Tuning an antibody Fv against Mytilus CLEC4E

The binder covered a mixed surface on CLEC4E from Mytilus, made up of parts of two helices, several strands and the loops beside them, with aromatic side chains lying among acidic and basic ones. Structures and outcomes alike were computed, so every effect below came from comparing predicted complexes, with nothing measured.

The target sequence: MYFGIFVVLGLIESIRAPCPTTGWTHVGDSCYFFNWEKMAWSEAMEWCRSEGGYLAELNTKEENNKIQHLASIRHQEYYWLGARDEKTEGQWVWENSGTPVTFTDWWPGEPNIDDATIQDCLTLFSSLRFKWLDNDCQKLRRSICEIKLSH

The starting Fv: VH: EVQLVESGGGLVQPGGSLRLSCAASGFTFSTALMNWVRQAPGKGLEWVSYIGSHLGTTYYADSVKGRFTISRDNAKNSLYLQMNSLRAEDTAVYYCAREAIITPGGTEVLLLLYWGQGTLVTVSS VL: DIVMTQSPLSLPVTPGEPASISCRSSQSLGKKPEYIYIDWYLQKPGQSPQLLIYLVSNRFSGVPDRFSGSGSGTDFTLKISRVEAEDVGVYYCMQDLDLITFGQGTRLEIK

Predicted starting complex, target first:
């Protein structure tokens, strides 16, 4: 279905394309999908890629707060996000963009550095006020996908 | 109304193969998360396998890995379980089961909610 | 895999008396019940399993209030305050934090 351009606000501007099919939520310049399938981190990224997206990258407090709200209406303790530890402790990178993680919302005492040989991946942890927690990337967790809307 | 109807059970010799089917109706099958659960006679429930939606991500219990293959045909609204190298301990009623989201109080919960009536597989000489 | 261990495996009960079924997991499933996918099923004789309790303590639609669930961490309990004849069957706990696993089942019988 083609989505036409509307002139709603008295300006000649195109309305951004809607999010993909049912289940995606529009927030700011992106669409987000809460994937109920439990997967290891790498499989969750592949799932998001098959939809044209990637595991969510939360770069601002505002974006993080909106995603926390959407998570709050779902009964799931963990959600994969799109960052992981590059085997050097404290070096977290957003996988899709390739940029260092600079905004953070870690639960106090996280990330846990007790075992530097285990590759750790970023989760949103609902039980601890939706703060960030590191997890073994091989755990099967639900996930949040993001698609950046084009102009 | 959600309906799940298993078929394809029967008697098979050890080392043989059998393919189970589950015909689904009353919901959008292509986005559904599907499972096989079995129950040996007089025994408890044992989860067997899972298949996800459009990518078809699969998981298996250790007891069946390498011998069983779960698959789906979304055009036919059907779930399958190909069982190879069957053993006596695979004798069971096999249930097709669907995970579904419910919205109690405006929040979302995913539950293994709908079950078929099962089909009996007997592995015996 | 997360191993779920039920006790007792056989539970004869006089009608009108309470019953309690324990389920223990091989690892912690979490601290807050609203995020713990521990579900309880009843399989009545000759029937498929039916959901009773989800997320530790929530009764599914149509389940009588004599059924209650509780627990956290590794220890979970299903209670029936007054057993009725229709409660006969096998009760299973199930976890869905990782790959689904069931307890062995508790056969409840009227004596």
């Amino acid at each position: 279905m083609y989505f036409g351009i509307f002139v709603v606000l008295g300006l000649i501007e195109s309305i951004r394309a809607p999010c993909p099919t049912t289940g995606w939520t529009h927030v700011g310049d992106s669409c987000y999908f809460f994937n109920w399938e439990k997967m290891a981190w790498s499989e969750a990224m592949e799932w998001c890629r098959s939809e044209g997206g990637y595991l969510a990258e939360l770069n601002t407090k505002e974006e993080n707060n909106k995603i926390q709200h959407l998570a709050s209406i779902r009964h799931q303790e963990y959600y994969w996000l799109g960052a992981r530890d590059e085997k050097t402790e404290g070096q977290w990178v957003w996988e899709n963009s390739g940029t260092p993680v600079t905004f953070t919302d870690w639960w106090p005492g996280e990330p846990n550095i007790d075992d530097a040989t285990i590759q750790d991946c970023l989760t949103l942890f609902s039980s601890l006020r939706f703060k960030w927690l590191d997890n073994d990337c091989q755990k099967l967790r639900r996930s949040i996908c993001e698609i950046k809307l084009s102009h | 109304e959600v309906q799940l109807v298993e078929s394809g059970g029967g008697l098979v010799q050890p080392g043989g193969s059998l393919r189970l089917s589950c015909a689904a109706s009353g919901f959008t099958f292509s986005t559904a998360l599907m499972n096989w659960v079995r129950q040996a006679p007089g025994k408890g429930l044992e989860w067997v396998s899972y298949i996800g939606s459009h990518l078809g991500t699969t998981y298996y219990a250790d007891s069946v890995k390498g011998r069983f293959t779960i698959s789906r045909d979304n055009a036919k609204n059907s779930l399958y379980l190909q069982m190879n190298s069957l053993r006596a301990e695979d004798t069971a009623v096999y249930y097709c089961a669907r995970e579904a989201i419910i919205t109690p109080g405006g929040t979302e919960v995913l539950l293994l909610l709908y079950w078929g009536q099962g089909t009996l597989v007997t592995v015996s000489s | 895999d997360i191993v779920m261990t039920q006790s007792p495996l056989s539970l004869p009960v006089t009608p009108g008396e309470p019953a309690s079924i324990s389920c223990r997991s091989s690892q912690s499933l979490g601290k807050k019940p609203e995020y713990i996918y521990i579900d309880w099923y009843l399989q009545k004789p000759g029937q498929s399993p039916q959901l009773l309790i989800y997320l530790v303590s929530n009764r599914f639609s149509g389940v009588p209030d004599r059924f209650s669930g509780s627990g956290s961490g590794t220890d979970f309990t299903l209670k029936i305050s007054r057993v009725e004849a229709e409660d006969v069957g096998v009760y299973y706990c199930m976890q869905d934090l990782d790959l689904i696993t069931f307890g062995q089942g508790t056969r409840l019988e009227i004596k």

Numbering runs sequentially along each chain, without an antibody numbering scheme. Each design was compared with the parent sequence, meaning the best one up to that point.

The first design combined heavy-chain Y50H and E108L with light-chain Y37A. Heavy-chain Y50 had hydrogen-bonded to target E37, and heavy-chain E108 had lain against target W36 and formed a salt bridge with R74. Light-chain Y37 had hydrogen-bonded to the target H75 backbone. This binder was predicted to bind more weakly than the parent sequence. The histidine and alanine made no steady contact, while the leucine kept the packing but could not pair with the arginine. Lost polar contacts probably contributed, though no single mutation could be blamed.

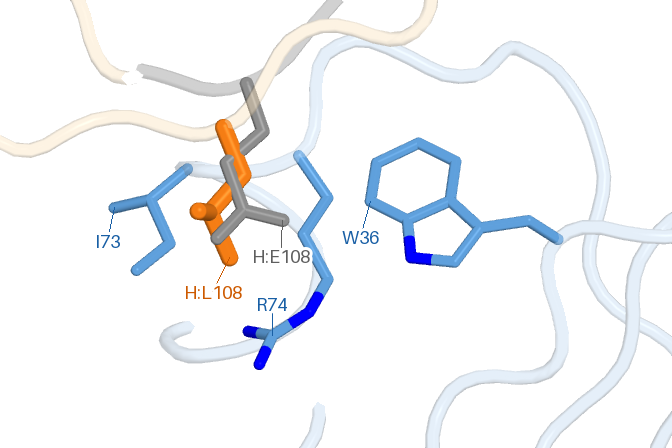
Heavy-chain E108L near target W36, I73 and R74, with the old side chain gray, the new one orange and target residues blue. In every panel, a dashed line is a polar contact in that particular model; the discussion ignores those that don't recur across predictions.

Next came heavy-chain H54A with light-chain Y35I. The histidine, in CDR-H2, had touched target W47 and hydrogen-bonded to S50 and E51. The tyrosine, in CDR-L1, had spread over target H75, Q76, E77, S126 and S127. Predicted binding got much worse. The model could not place this binder reliably, so there were no new contacts to read. Removing two well-connected rings at once was a plausible cause.

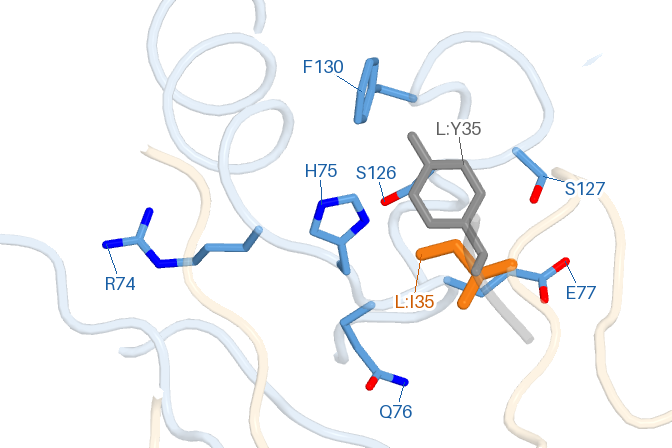
Light-chain Y35I laid onto the parent's pose, near target R74, H75, Q76, E77, S126, S127 and F130.

Light-chain Q27W and K32P were tried together. The glutamine had no steady target contact, while the lysine had rested on target S127 and hydrogen-bonded to its backbone. The pair greatly destabilized the modelled complex, again leaving no trustworthy pose. Proline cannot donate that bond and restricts the backbone, so it may have distorted CDR-L1, although the tryptophan could also have been responsible.

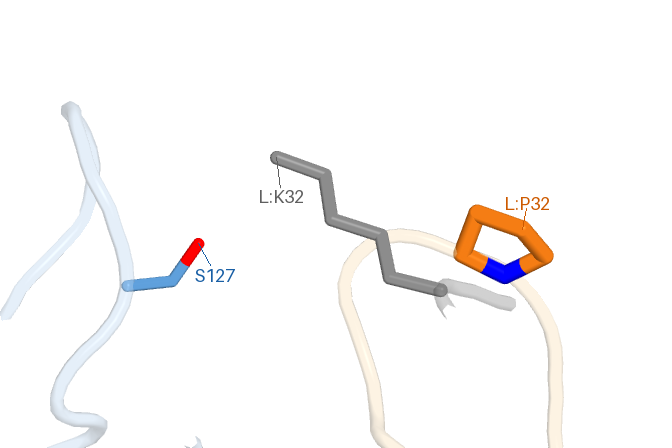
Light-chain K32P beside target S127.

Another design carried heavy-chain S53T and T107Y with light-chain D98E. The serine had hydrogen-bonded to target E37, the threonine had touched target I73 and hydrogen-bonded to H75, and the aspartate had bonded to target K38 through its backbone. The effect on predicted binding was positive, and this became the parent sequence. Heavy-chain T53 kept the serine's bonds, and heavy-chain Y107 lay against target I73 and H75. Light-chain E98 added a salt bridge to target K139, probably thanks to glutamate's extra reach.

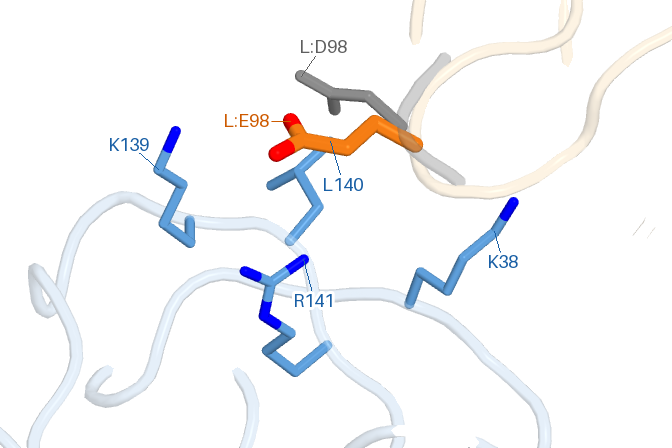
Light-chain D98E with target K38, K139, L140 and R141.

Heavy-chain H54A was then paired with heavy-chain T57R. The histidine had contacted target W47, S50 and E51, whereas the threonine had only grazed target E37 and M39. This binder was expected to bind more weakly than its parent. The arginine formed salt bridges with target E43 and E46, but the alanine lost its hold on that helix, and light-chain E98 lost its bridge to target K139. The new charge pairs apparently did not cover those losses.

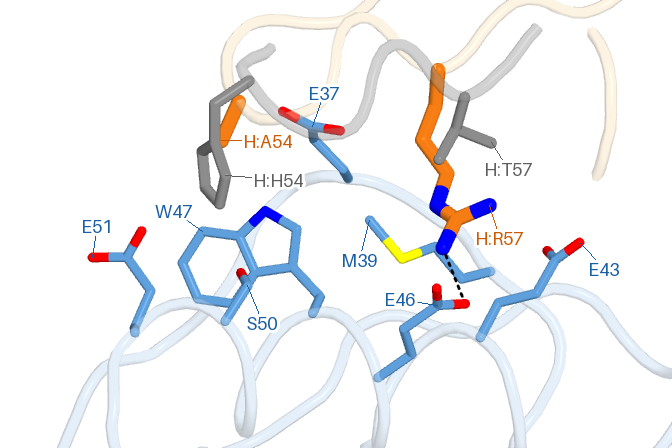
Heavy-chain T57R and H54A with target E37, M39, E43, E46, W47, S50 and E51.

The next mutations were heavy-chain L33F and light-chain Y37Q. The leucine, in CDR-H1, had sat against target W36 and E37, and the tyrosine had touched target Q76 and hydrogen-bonded to the H75 backbone. Computed binding got better, and both were carried forward. The phenylalanine touched the same residues as the leucine, perhaps filling the space beside the tryptophan more fully. The glutamine had no steady contact in this model, so the contacts did not clearly explain the gain.

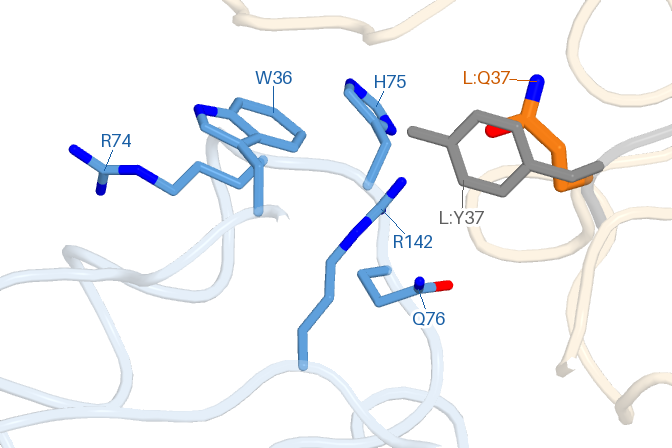
Light-chain Y37Q with target W36, R74, H75, Q76 and R142.

Heavy-chain G106Q came with light-chain L29E. The glycine, in CDR-H3, had made no steady contact, and the leucine had only brushed target E77. The pair stabilized the predicted complex and became part of the parent sequence. The glutamine hardly reached target I73, and the glutamate had no steady partner. Elsewhere, light-chain K32 gained a salt bridge and a hydrogen bond with target D134, while heavy-chain H54 let go of target E51. The benefit may have been indirect, through a shift in CDR-L1.

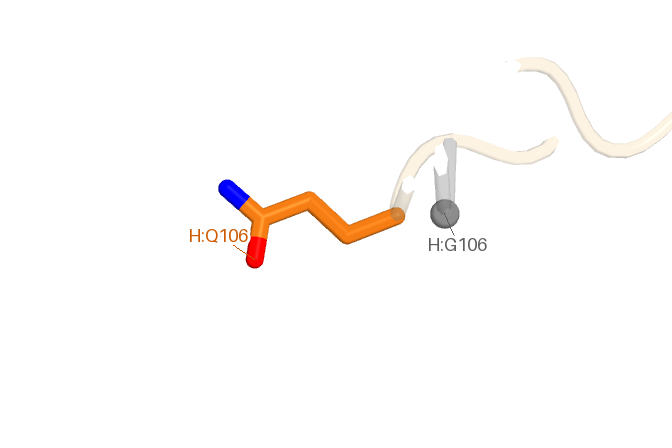
Heavy-chain G106Q, with no target residue close enough to be drawn.

Heavy-chain F33G and L55Y were combined with light-chain D96G. The phenylalanine had covered target W36 and E37, the leucine had rested on target E46 and W47, and the aspartate had formed a salt bridge with target K38. The predicted effect on binding was strongly negative. The tyrosine gained a hydrogen bond to target E46, but the glycines gave up the ring packing and the salt bridge, and heavy-chain Y50 lost its bond to target E37. Stripping support from the target's W36 to K38 loop was the likely problem.

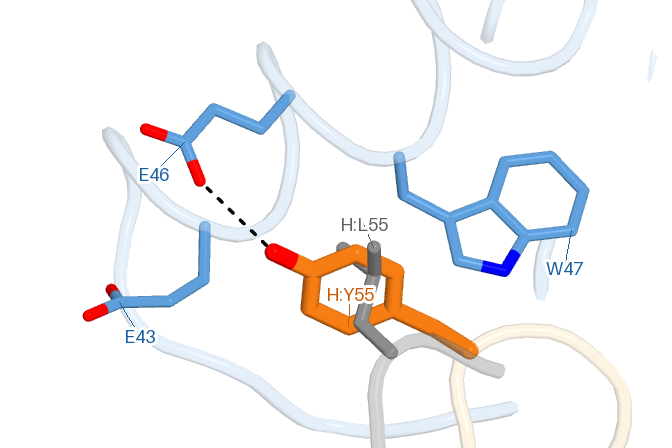
Heavy-chain L55Y with target E43, E46 and W47.

The heavy chain next received H54F, I101L and E108G. The histidine had touched target W47 and hydrogen-bonded to S50, the isoleucine had leaned on target W36, and the glutamate had contacted target W36, I73 and R74. This binder was predicted to bind far more weakly than its parent. The phenylalanine and leucine kept their tryptophan contacts, but the bond to target S50 disappeared, and the glycine retained only a backbone bond to target I73. Losing the glutamate's packing and its salt bridge to target R74 probably contributed, and glycine may also have loosened CDR-H3.

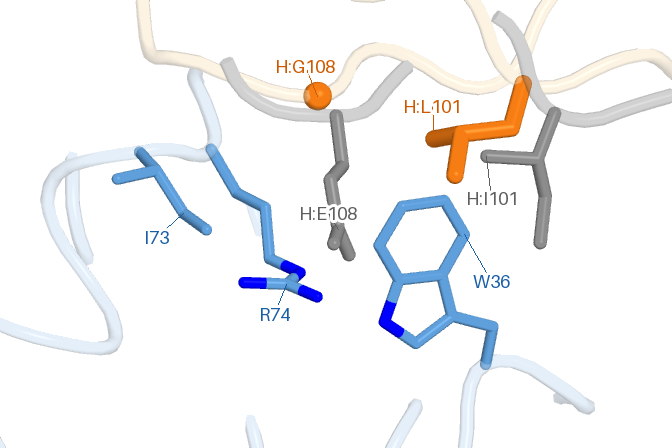
Heavy-chain E108G and I101L with target W36, I73 and R74.

Heavy-chain F33R was tried with light-chain K32Y. The phenylalanine had lain on target W36 and E37, and the lysine had touched target N112 and paired with D134. Modelled binding got much worse. The tyrosine found target W107, E110, L128 and L133, but lost the salt bridge. The arginine merely skimmed target E37 and K38, and heavy-chain Y50 again lost its bond to target E37. The broad new aromatic contact seemingly could not replace what was lost.

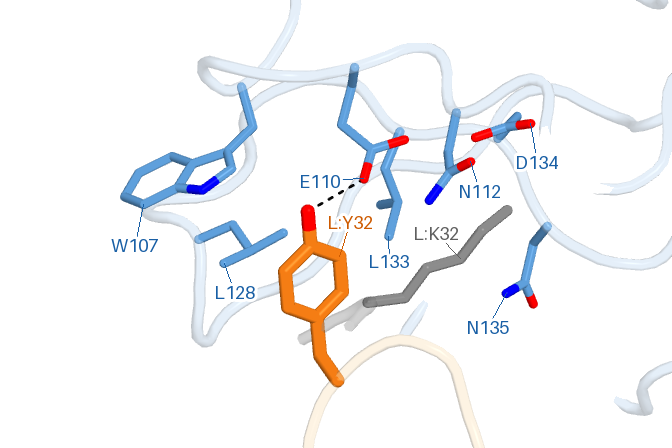
Light-chain K32Y with target W107, E110, N112, L128, L133, D134 and N135.

Heavy-chain Y50N and Y107D replaced two tyrosines, the first hydrogen-bonded to target E37 and the second lying on target I73 and H75. The pair destabilized the predicted complex. The asparagine had no steady contact, probably being too short to reach. The aspartate hydrogen-bonded to target H75 but lost I73, a nonpolar side chain that likely suited a ring better than a charge.

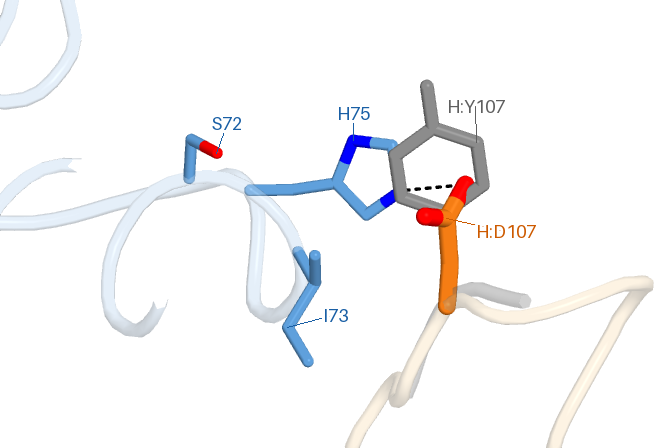
Heavy-chain Y107D with target S72, I73 and H75.

Heavy-chain Y50W and L55F were joined by light-chain Y35K. Heavy-chain Y50 had bonded to target E37, and the leucine had touched target E46 and W47. Light-chain Y35 by then rested on target F125, with a backbone bond to Y78. The effect on computed binding was negative. The phenylalanine added contact with target S50, and the lysine kept target F125 but lost Y78. The tryptophan touched target E37 without hydrogen-bonding, and heavy-chain T53 lost its bonds there too, suggesting that bulk was no substitute for a well-placed hydroxyl.

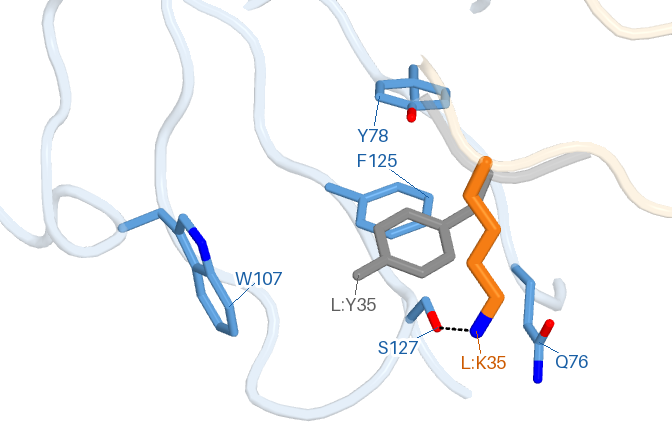
Light-chain Y35K with target Q76, Y78, W107, F125 and S127.

Light-chain Y35E and D96Q followed. The tyrosine had contacted target Y78 and F125, and the aspartate had paired with target K38. This binder was expected to bind far more weakly than its parent. The glutamate only grazed target F125 and S127, while the neutral glutamine kept the backbone bond to target K38 without the salt bridge. A charge beside an aromatic patch and a lost charge beside a lysine were both plausible costs.

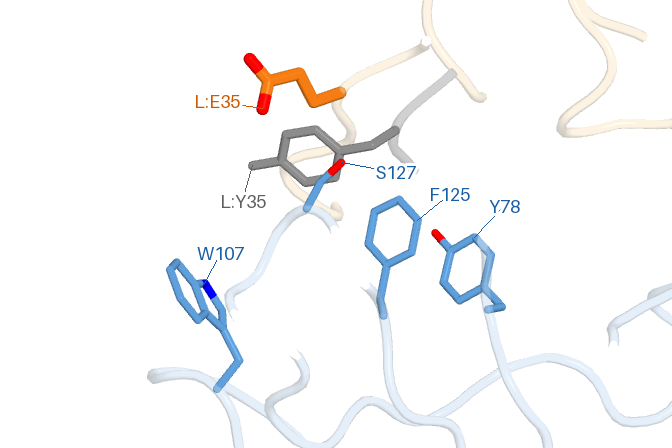
Light-chain Y35E with target Y78, W107, F125 and S127.

Heavy-chain H54L and Y59K both fell in CDR-H2. The histidine had contacted target W47 and S50, and the tyrosine had touched target L140 and hydrogen-bonded to the K38 backbone. Predicted binding got worse. The leucine contacted target E37 and W47, and the lysine kept target L140 and formed a salt bridge with E43. However, both original hydrogen bonds went, as did the bridge from light-chain D96 to target K38, which probably outweighed the additions.

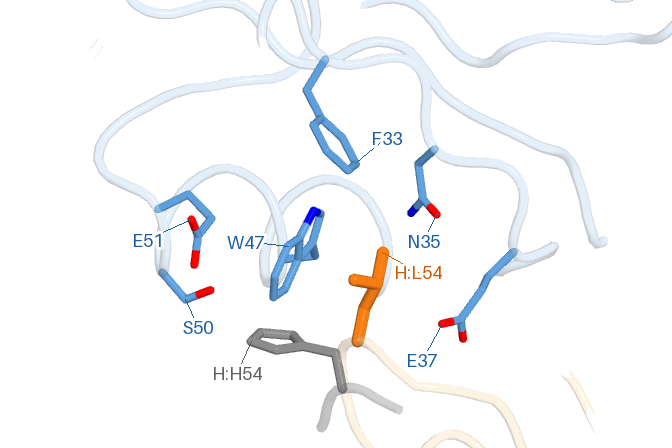
Heavy-chain H54L with target F33, N35, E37, W47, S50 and E51.

Heavy-chain Y107T and light-chain E98D restored two starting residues. The tyrosine had covered target I73 and H75, and the glutamate had paired with target K139 and hydrogen-bonded to the L140 backbone. The reversions destabilized the modelled complex. The threonine still touched both its neighbours, but the aspartate kept only packing against target L140. This supported the idea that glutamate's length mattered, although the smaller threonine may have shared the cost.

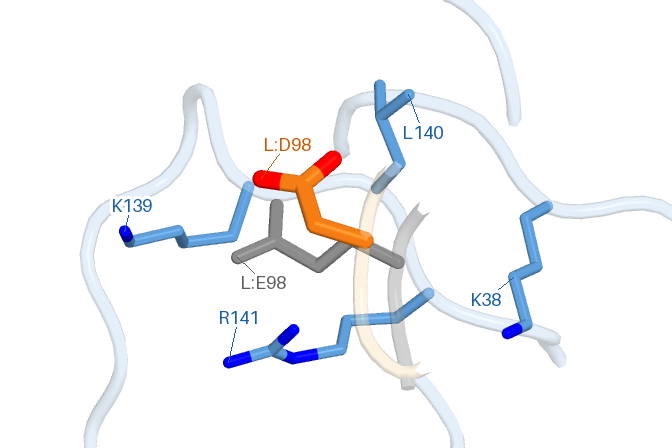
Light-chain E98D with target K38, K139, L140 and R141.

Heavy-chain F33R was also paired with light-chain L55H. The phenylalanine had sat on target W36 and E37, and the leucine, in CDR-L2, on target H75. The predicted effect on binding was strongly negative. The histidine preserved the leucine's contact, but the arginine again lost target W36, and heavy-chain Y50 and Y59 lost their bonds to target E37 and K38. The repeated pattern pointed to the arginine, though it was never tested alone.

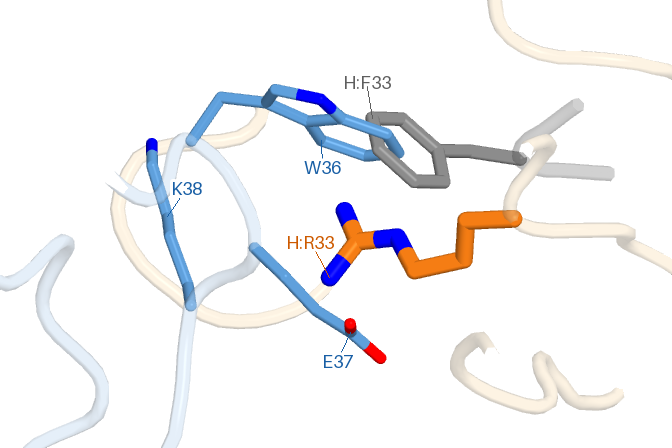
Heavy-chain F33R with target W36, E37 and K38.

The best design overall carried heavy-chain L33F, S53T, G106Q and T107Y with light-chain L29E, Y37Q and D98E. It was predicted to bind far better than the starting Fv, with a confidently modelled interface.

Its sequence: VH: EVQLVESGGGLVQPGGSLRLSCAASGFTFSTAFMNWVRQAPGKGLEWVSYIGTHLGTTYYADSVKGRFTISRDNAKNSLYLQMNSLRAEDTAVYYCAREAIITPGQYEVLLLLYWGQGTLVTVSS VL: DIVMTQSPLSLPVTPGEPASISCRSSQSEGKKPEYIQIDWYLQKPGQSPQLLIYLVSNRFSGVPDRFSGSGSGTDFTLKISRVEAEDVGVYYCMQDLELITFGQGTRLEIK

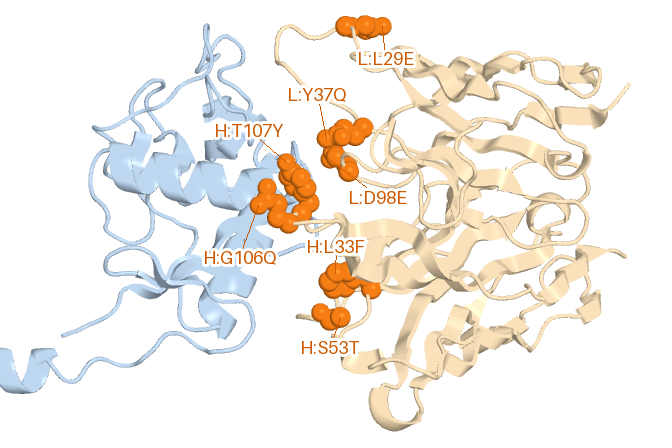
The whole final complex, with the target pale blue, the binder pale orange and side chains that differ from the start as orange spheres.

The predictions favored a firm hold on the target's W36 to K38 loop. That meant hydrophobic side chains at heavy-chain F33, I101 and L110 against target W36, hydroxyls at heavy-chain Y50 and T53 for target E37, and light-chain D96 and heavy-chain Y59 for target K38. Around that loop, they favored acids at heavy-chain E108 for target R74 and light-chain E98 for target K139, and a lysine at light-chain K32 for target D134. Rings appeared to suit the rest, with heavy-chain H54 at target W47 and S50, heavy-chain Y107 at target I73 and H75, and light-chain Y35 at target F125.

Since mutations always came in groups, these preferences remained inferences. The models argued against glycine or arginine at heavy-chain 33, against replacing heavy-chain Y50 or H54 or light-chain K32 or Y35, and against shortening or neutralizing the paired acids. New salt bridges to target E43 or E46 did not rescue designs that gave up established contacts.